Designing a helical minibinder for the flagellar secretion chaperone FliS

A protein surface that mixes hydrocarbon with polar and charged groups sets a binder two tasks at once: to cover the nonpolar patches closely, and to compensate any polar group that it strips of water. The chosen site on FliS, a flagellar secretion chaperone from Gammaproteobacteria, is such a surface. Its helices present leucine, methionine and tryptophan among small residues, amides, acids and arginines. The starting binder has 63 residues, arranged as two helices joined by a loop.

Target sequence: MNAQVALRGYNNVKVDAGVAGASAHGLIQMLYDGLLERMAQLKGAIEQKNIELKHLKVNQATSIVLGLREALDSNQGDELAARLDSLYDYIQRQLWKAHVNDSPEVVDECVTLVVEISSAWREISSNAH

Starting binder sequence: MLIEKIKKILENFYDKGAEKITEIIEKNGGELTDKTFDEILEVERELFKETQKEIEEEIKKEQ

The two are predicted to dock like this:
């Protein structure tokens, strides 16, 4: 899937290439950054067999993914928005699977997907001048 | 700094979200069923909308 094409689903989140990432674009980027950090912490908690931290981090990551889904405007009937929403649904299901099965490999899969999306999202802002 | 204020607001969002997810899962016997997930989804959507309003208010203060 071409991440730049899928990211058009954020059309009603107005992109502001201006100040400091205070715009909707910056909000989404901060959510991706927070998600990546929480998934790294989840993987570490799985590897350390730290059950309490594992629960905290998977739930924090899930909350961030659900925020990304709420920011997504699927009401415009855009098939690309629906594809991105399905990708987020897949990611949150895989994060739960990683938690239940103590599988750092499944966390790595989620990280790879989010890195691709986050990089495409950042590229959109850098190309806006 | 506006960026640091927004980061703090977002951190509060997913910290509160994680707390609510924990509560909902425990209420439903520790399982993440489709029904449990639907409940989580609705709670998190509302929490994020409130978070967006808080961020918008913070941005207005800097203008």
């Amino acid at each position: 899937m071409n991440a730049q094409v899928a990211l058009r689903g954020y059309n009603n989140v107005k992109v502001d290439a201006g100040v400091a990432g205070a715009s909707a674009h910056g909000l989404i980027q901060m959510l991706y950054d927070g998600l990546l950090e929480r998934m790294a912490q989840l993987k570490g908690a799985i590897e350390q067999k730290n059950i309490e931290l594992k629960h905290l981090k998977v739930n924090q990551a899930t909350s961030i993914v659900l925020g990304l889904r709420e920011a997504l405007d699927s009401n415009q009937g855009d098939e690309l928005a629906a594809r991105l929403d399905s990708l987020y649904d897949y990611i949150q299901r895989q994060l739960w699977k990683a938690h239940v099965n103590d599988s750092p490999e499944v966390v790595d899969e989620c990280v790879t997907l989010v890195v691709e999306i986050s990089s495409a999202w950042r590229e959109i802002s850098s190309n806006a001048h | 700094m506006l960026i640091e204020k927004i980061k703090k607001i977002l951190e509060n969002f997913y910290d509160k979200g994680a707390e609510k997810i924990t509560e909902i899962i425990e209420k439903n016997g520790g399982e993440l069923t489709d029904k449990t997930f639907d409940e989580i989804l609705e709670v998190e959507r509302e929490l994020f909308k409130e978070t967006q309003k808080e961020i918008e208010e913070e941005i207005k203060k800097e203008q």

Every structure and every statement about binding here comes from computation, and none from experiment. Each design makes one change to the parent, meaning the best binder up to that point, and is compared with it.

1. With p.Ala18Leu, the predicted affinity of the binder for the target falls steeply. In the parent, Ala18 of the first helix rests its methyl group against target residues Asn59 and Gln60. With leucine there, the binder cannot be placed on the target with confidence, so no new contacts can be described. A reasonable inference is that the helices approach too closely here to admit a larger side chain. Ala18 stays.

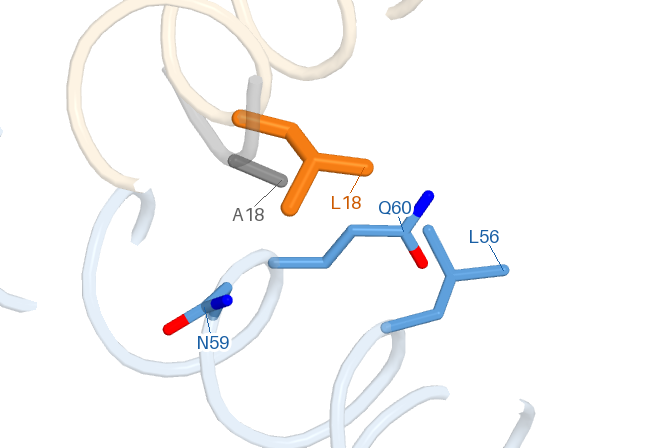
Binder change p.Ala18Leu beside target Leu56, Asn59 and Gln60, with the old side chain in gray, the new one in orange and target residues in blue. Here and below, any dashes link polar atoms that lie close in one sampled model; only those that persist from model to model count as bonds in the text.

2. p.Leu10Phe likely makes the binder, relative to the parent, a much looser binder in the model. Leu10, on the first helix, lies against the target's nonpolar Leu27 and Met30. Phenylalanine keeps both partners and also reaches target Leu31, but farther along the helix, binder Ile21 loses its contact with target Ser63. The rigid ring may be accommodated only at a cost to the fit elsewhere, in which case the extra local contact is a poor bargain. The parent keeps leucine.

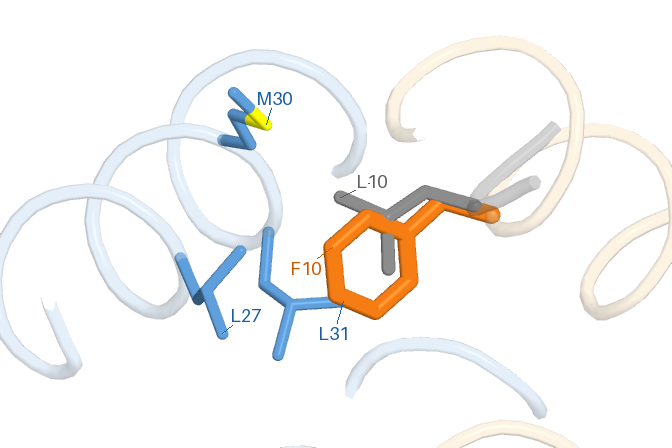
Binder change p.Leu10Phe with target Leu27, Met30 and Leu31.

3. Should p.Gly17His be made, recognition of the target is expected to deteriorate sharply. Gly17 of the first helix only grazes target Ser63, and the histidine variant yields no reliable bound arrangement. Glycine has no side chain, so its faint contact need not signal empty space. It may instead be what lets the binder helix pass so near the target, leaving no room for an imidazole ring. The change is discarded.

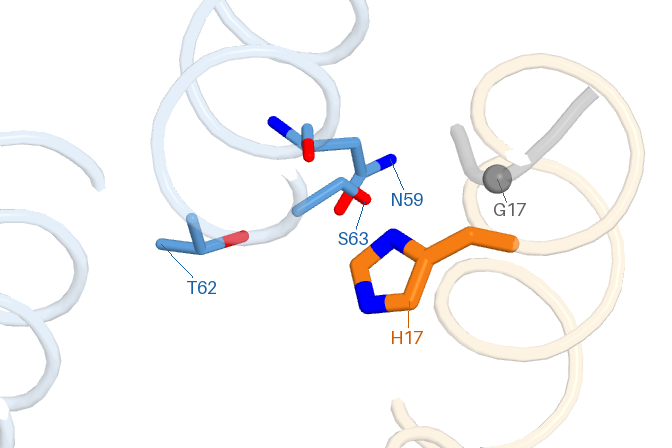
Binder change p.Gly17His with target Asn59, Thr62 and Ser63.

4. In this binder, p.Ile40Met reduces predicted binding. Ile40, on the second helix, makes only glancing contact with target Leu66, and methionine does no more. Nearby, binder Phe37 gains contact with target Arg93, and binder Leu41 settles against Leu66. These gains do not explain the decline, and Ile40 is retained.

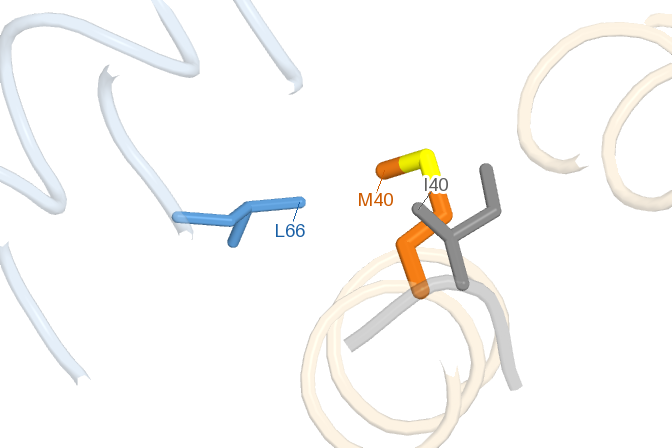
Binder change p.Ile40Met with target Leu66.

5. With p.Leu2Tyr, the computed affinity stays about where it was. Leu2, at the beginning of the first helix, brushes target Ala22, whereas tyrosine finds no persistent partner. The position appears to lie at the margin of the interface, where losing a weak contact costs little. The parent is unchanged.

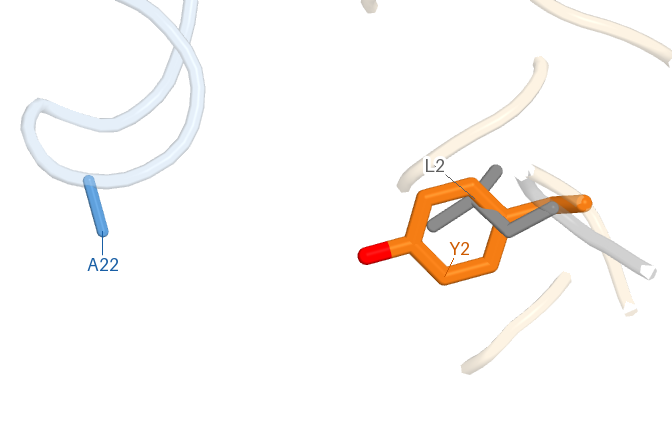
Binder change p.Leu2Tyr with target Ala22.

6. p.Phe13His is predicted to make the binder looser than the parent. Phe13, on the first helix, lays its ring over target Ser63 and Gly67. Histidine exchanges that packing for a hydrogen bond to Ser63. On the second helix, binder Leu41 gains contact with target Leu66, while binder Phe48 loses target Ala71. Small target residues leave a shallow surface that a nonpolar ring can cover, and the hydrogen bond probably does not repay the lost coverage and the removal of water from histidine. Phe13 stays.

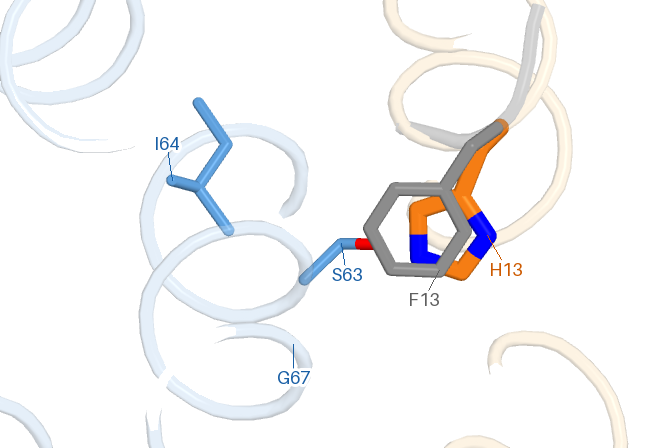
Binder change p.Phe13His with target Ser63, Ile64 and Gly67.

7. Should p.Ile24Val be made, modelled recognition of the target will continue essentially unaltered. Neither isoleucine nor valine at this position of the first helix keeps any lasting contact with the target. Trimming one carbon from a side chain outside the interface, while preserving its branched, nonpolar character, would be expected to matter little. The change is not adopted.

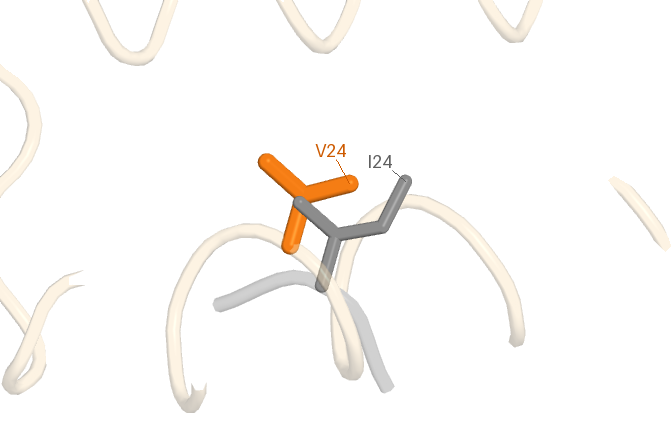
Binder change p.Ile24Val, with no target residue near enough to be drawn.

8. In this binder, p.Ala18Phe greatly reduces predicted binding. The snug contact of Ala18 with target Asn59 and Gln60 gives way to a complex that cannot be modelled with confidence, as it does with leucine. Since an aliphatic and an aromatic replacement fare alike, their greater size is the likeliest cause. Alanine is kept.

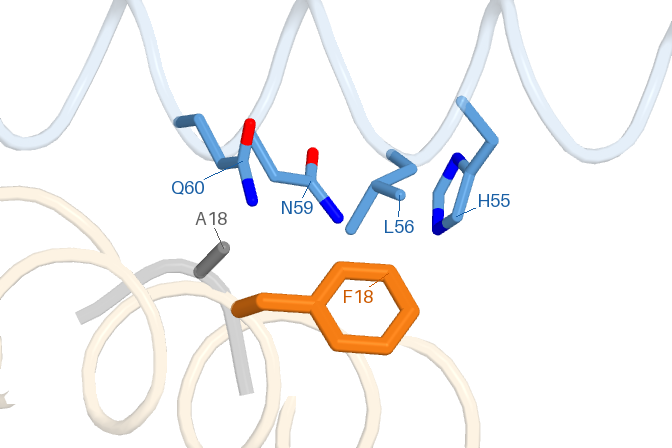
Binder change p.Ala18Phe with target His55, Leu56, Asn59 and Gln60.

9. With p.Phe48Val, the predicted affinity falls a long way. Phe48, on the second helix, spans target Leu31, Gly67, Glu70 and Ala71. Valine reaches only Glu70, and the neighboring binder residue Lys49 loses its own contact with that glutamate. Binder Leu41 gains contact with target Leu66, which does not make up the difference. Valine is nonpolar too, so what is missing is probably the reach and breadth of the ring. Phe48 remains.

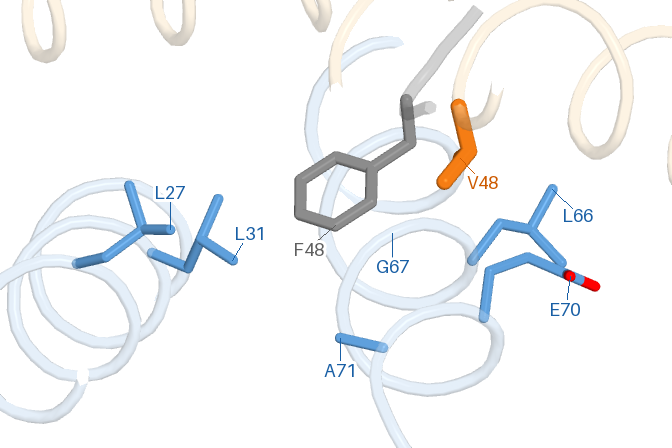
Binder change p.Phe48Val with target Leu31, Gly67, Glu70 and Ala71 among the surrounding residues.

10. p.Leu41Arg likely makes the binder tighter than the parent, according to the model. Leu41, on the second helix, only skims target Leu66 in the parent. Arginine packs against Leu66 and extends to a salt bridge with target Asp85, although it also brings its positive charge near target Arg69. Its build suits a boundary between nonpolar and acidic surface: a hydrocarbon stem can cover the leucine while the guanidinium tip meets the carboxylate. These gains apparently outweigh the repulsion. This design becomes the parent, and Arg41 is carried forward.

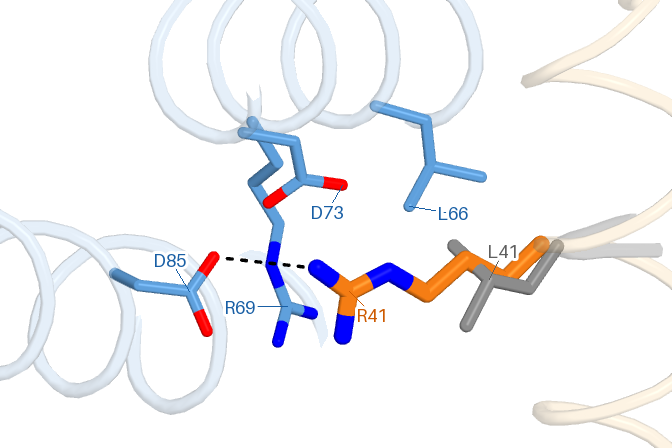
Binder change p.Leu41Arg with target Leu66, Arg69, Asp73 and Asp85.

11. Should p.Phe48Glu be made, recognition of the target is predicted to deteriorate severely. Glutamate still touches target Gly67 and Glu70, but it gives up Leu31 and Ala71 and sets its negative charge beside that of Glu70. On the first helix, binder Leu10 loses target Leu27, and binder Phe13 loses target Ser63. As with valine, removing the broad nonpolar ring is the probable core of the problem, here with charge repulsion added. The parent keeps Phe48.

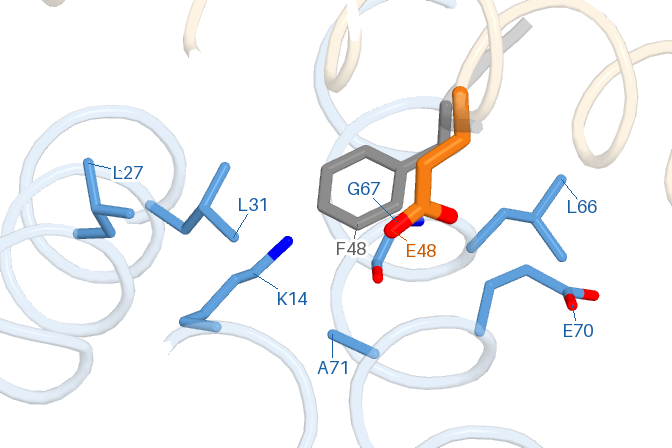
Binder change p.Phe48Glu with target Leu31, Gly67, Glu70 and Ala71 among the surrounding residues.

12. In this binder, p.Thr22Asn does not appreciably alter predicted binding. Thr22 of the first helix forms a hydrogen bond with target Asn59, which asparagine reduces to a light touch. The bond seems to contribute little, perhaps because water can satisfy the same polar groups about equally well. Thr22 is left in place.

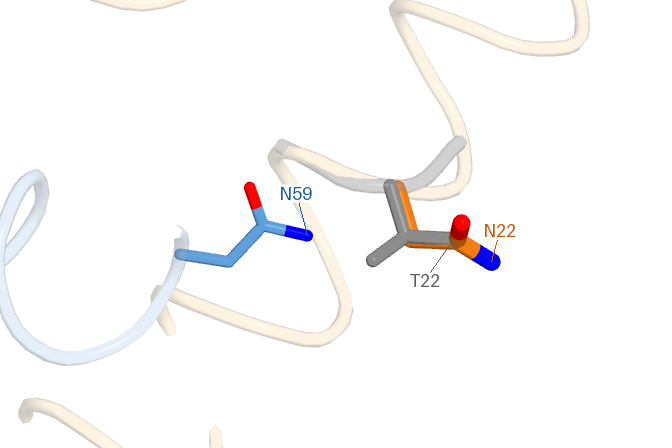
Binder change p.Thr22Asn with target Asn59.

13. With p.Phe37Asp, the expected affinity falls. In the parent, Phe37 lies early in the second helix, against target Gln92. Aspartate makes no stable contact, even with the oppositely charged target Arg93 in the vicinity. At the far end of the helix, binder Ile59 gains contact with target Val19. The short carboxylate side chain probably cannot replace the surface that the ring covers, so Phe37 stays.

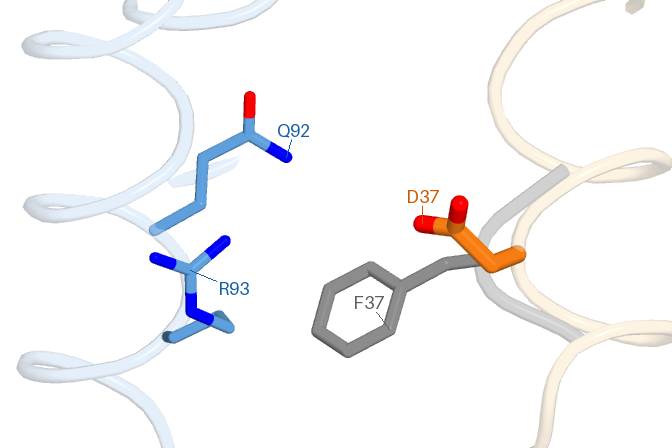
Binder change p.Phe37Asp with target Gln92 and Arg93.

14. p.Ile21Thr is predicted to make the binder far looser than the parent. Ile21, on the first helix, fits against target Asn59, Thr62 and Ser63, whereas threonine retains only Asn59. A new hydrogen bond between the backbone of binder Ala18 and target Ser63 does not rescue the design. Although these target residues are polar, they also offer carbon surface, and the larger, wholly nonpolar isoleucine appears to fill the space among them better. The change is discarded.

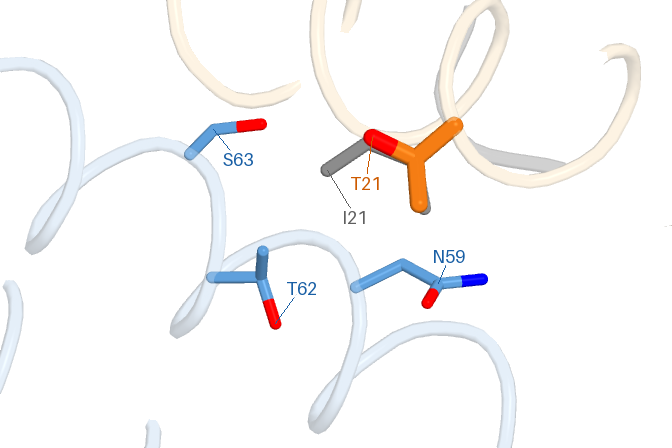
Binder change p.Ile21Thr with target Asn59, Thr62 and Ser63.

15. Should p.Gly17His be made in the present parent, which carries Arg41, predicted recognition will again deteriorate sharply. Glycine lies just within reach of target Ser63, and histidine once more leaves the binder without a dependable position on the target. The salt bridge gained on the other helix evidently cannot offset what is probably crowding here. Gly17 remains.

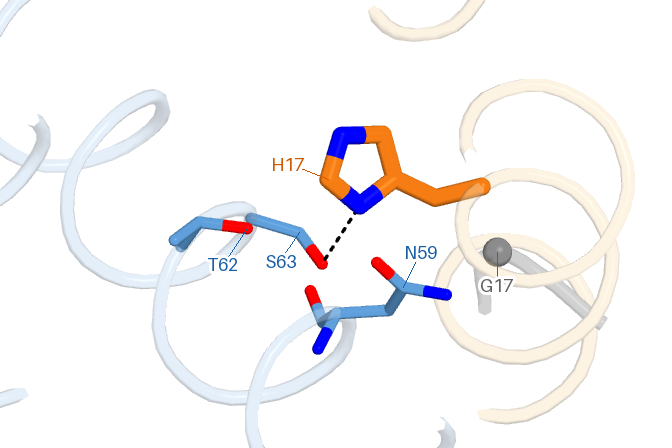
Binder change p.Gly17His with target Asn59, Thr62 and Ser63.

16. In this binder, p.Glu44Ile boosts predicted binding. Glu44, on the second helix, packs against target Ser63 and Leu66 and forms a hydrogen bond with the serine. Isoleucine gives up the bond but keeps both packing partners. Elsewhere, binder Phe13 loses target Gly67 and binder Phe48 loses target Ala71, so the gain does not come from added contacts. More plausibly, a carboxylate beside a leucine pays a price for shedding water that the hydrogen bond does not recover, and isoleucine avoids that price. Ile44 is kept.

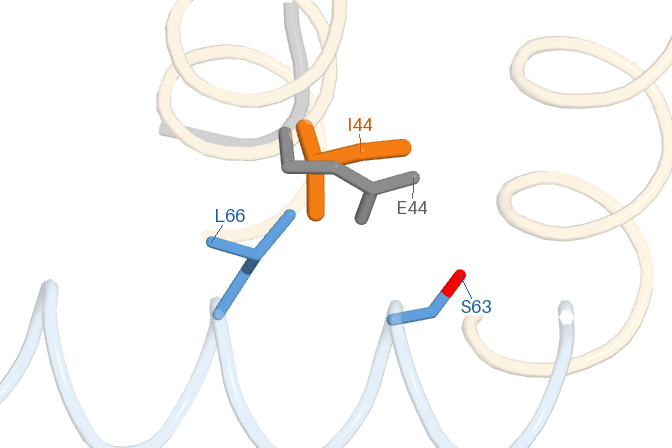
Binder change p.Glu44Ile with target Ser63 and Leu66.

The best design overall is p.Leu41Arg + p.Glu44Ile. It is predicted to bind far better than the starting binder, and its interface is modelled with confidence.

Final binder sequence: MLIEKIKKILENFYDKGAEKITEIIEKNGGELTDKTFDEIREVIRELFKETQKEIEEEIKKEQ

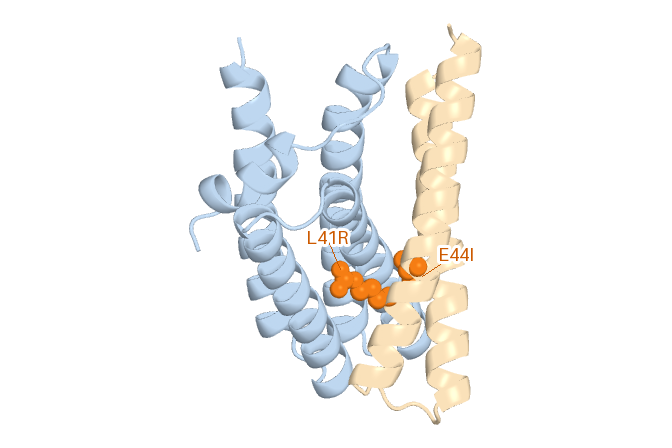
The whole final complex, with the target in pale blue, the binder in pale orange and the side chains introduced by p.Leu41Arg + p.Glu44Ile as orange spheres.

For this target, the predictions favor close nonpolar packing with charge placed at its border. On the binder's first helix, they favor leucine at position 10 against target Leu27 and Met30, phenylalanine at 13 over Ser63, and isoleucine at 21 against Asn59 and Thr62, with the very small Gly17 and Ala18 between. On the second helix, they favor broad rings at 37, against target Leu66 and Gln92, and at 48, across Leu31, Gly67 and Glu70. Position 44 prefers nonpolar isoleucine beside target Leu66. Position 41 prefers arginine, which in the final model covers Leu66 and pairs with both Asp73 and Asp85.

Other contacts in the final model are untested by any change. These include binder Tyr14 against target Arg38, Gln60 and Ile64, binder Ile25 and Leu32 against target Trp96, and the salt bridges from binder Arg45 to target Glu70 and Asp73. Binder positions 2, 22 and 24 tolerate the replacements tried. The predictions argue against bulk at 17 or 18, phenylalanine at 10, methionine at 40, and smaller or more polar residues at 13, 21, 37 and 48, including an acid next to target Glu70. In these models, a hydrogen bond to target Ser63 is a poor substitute for a well-fitted nonpolar side chain.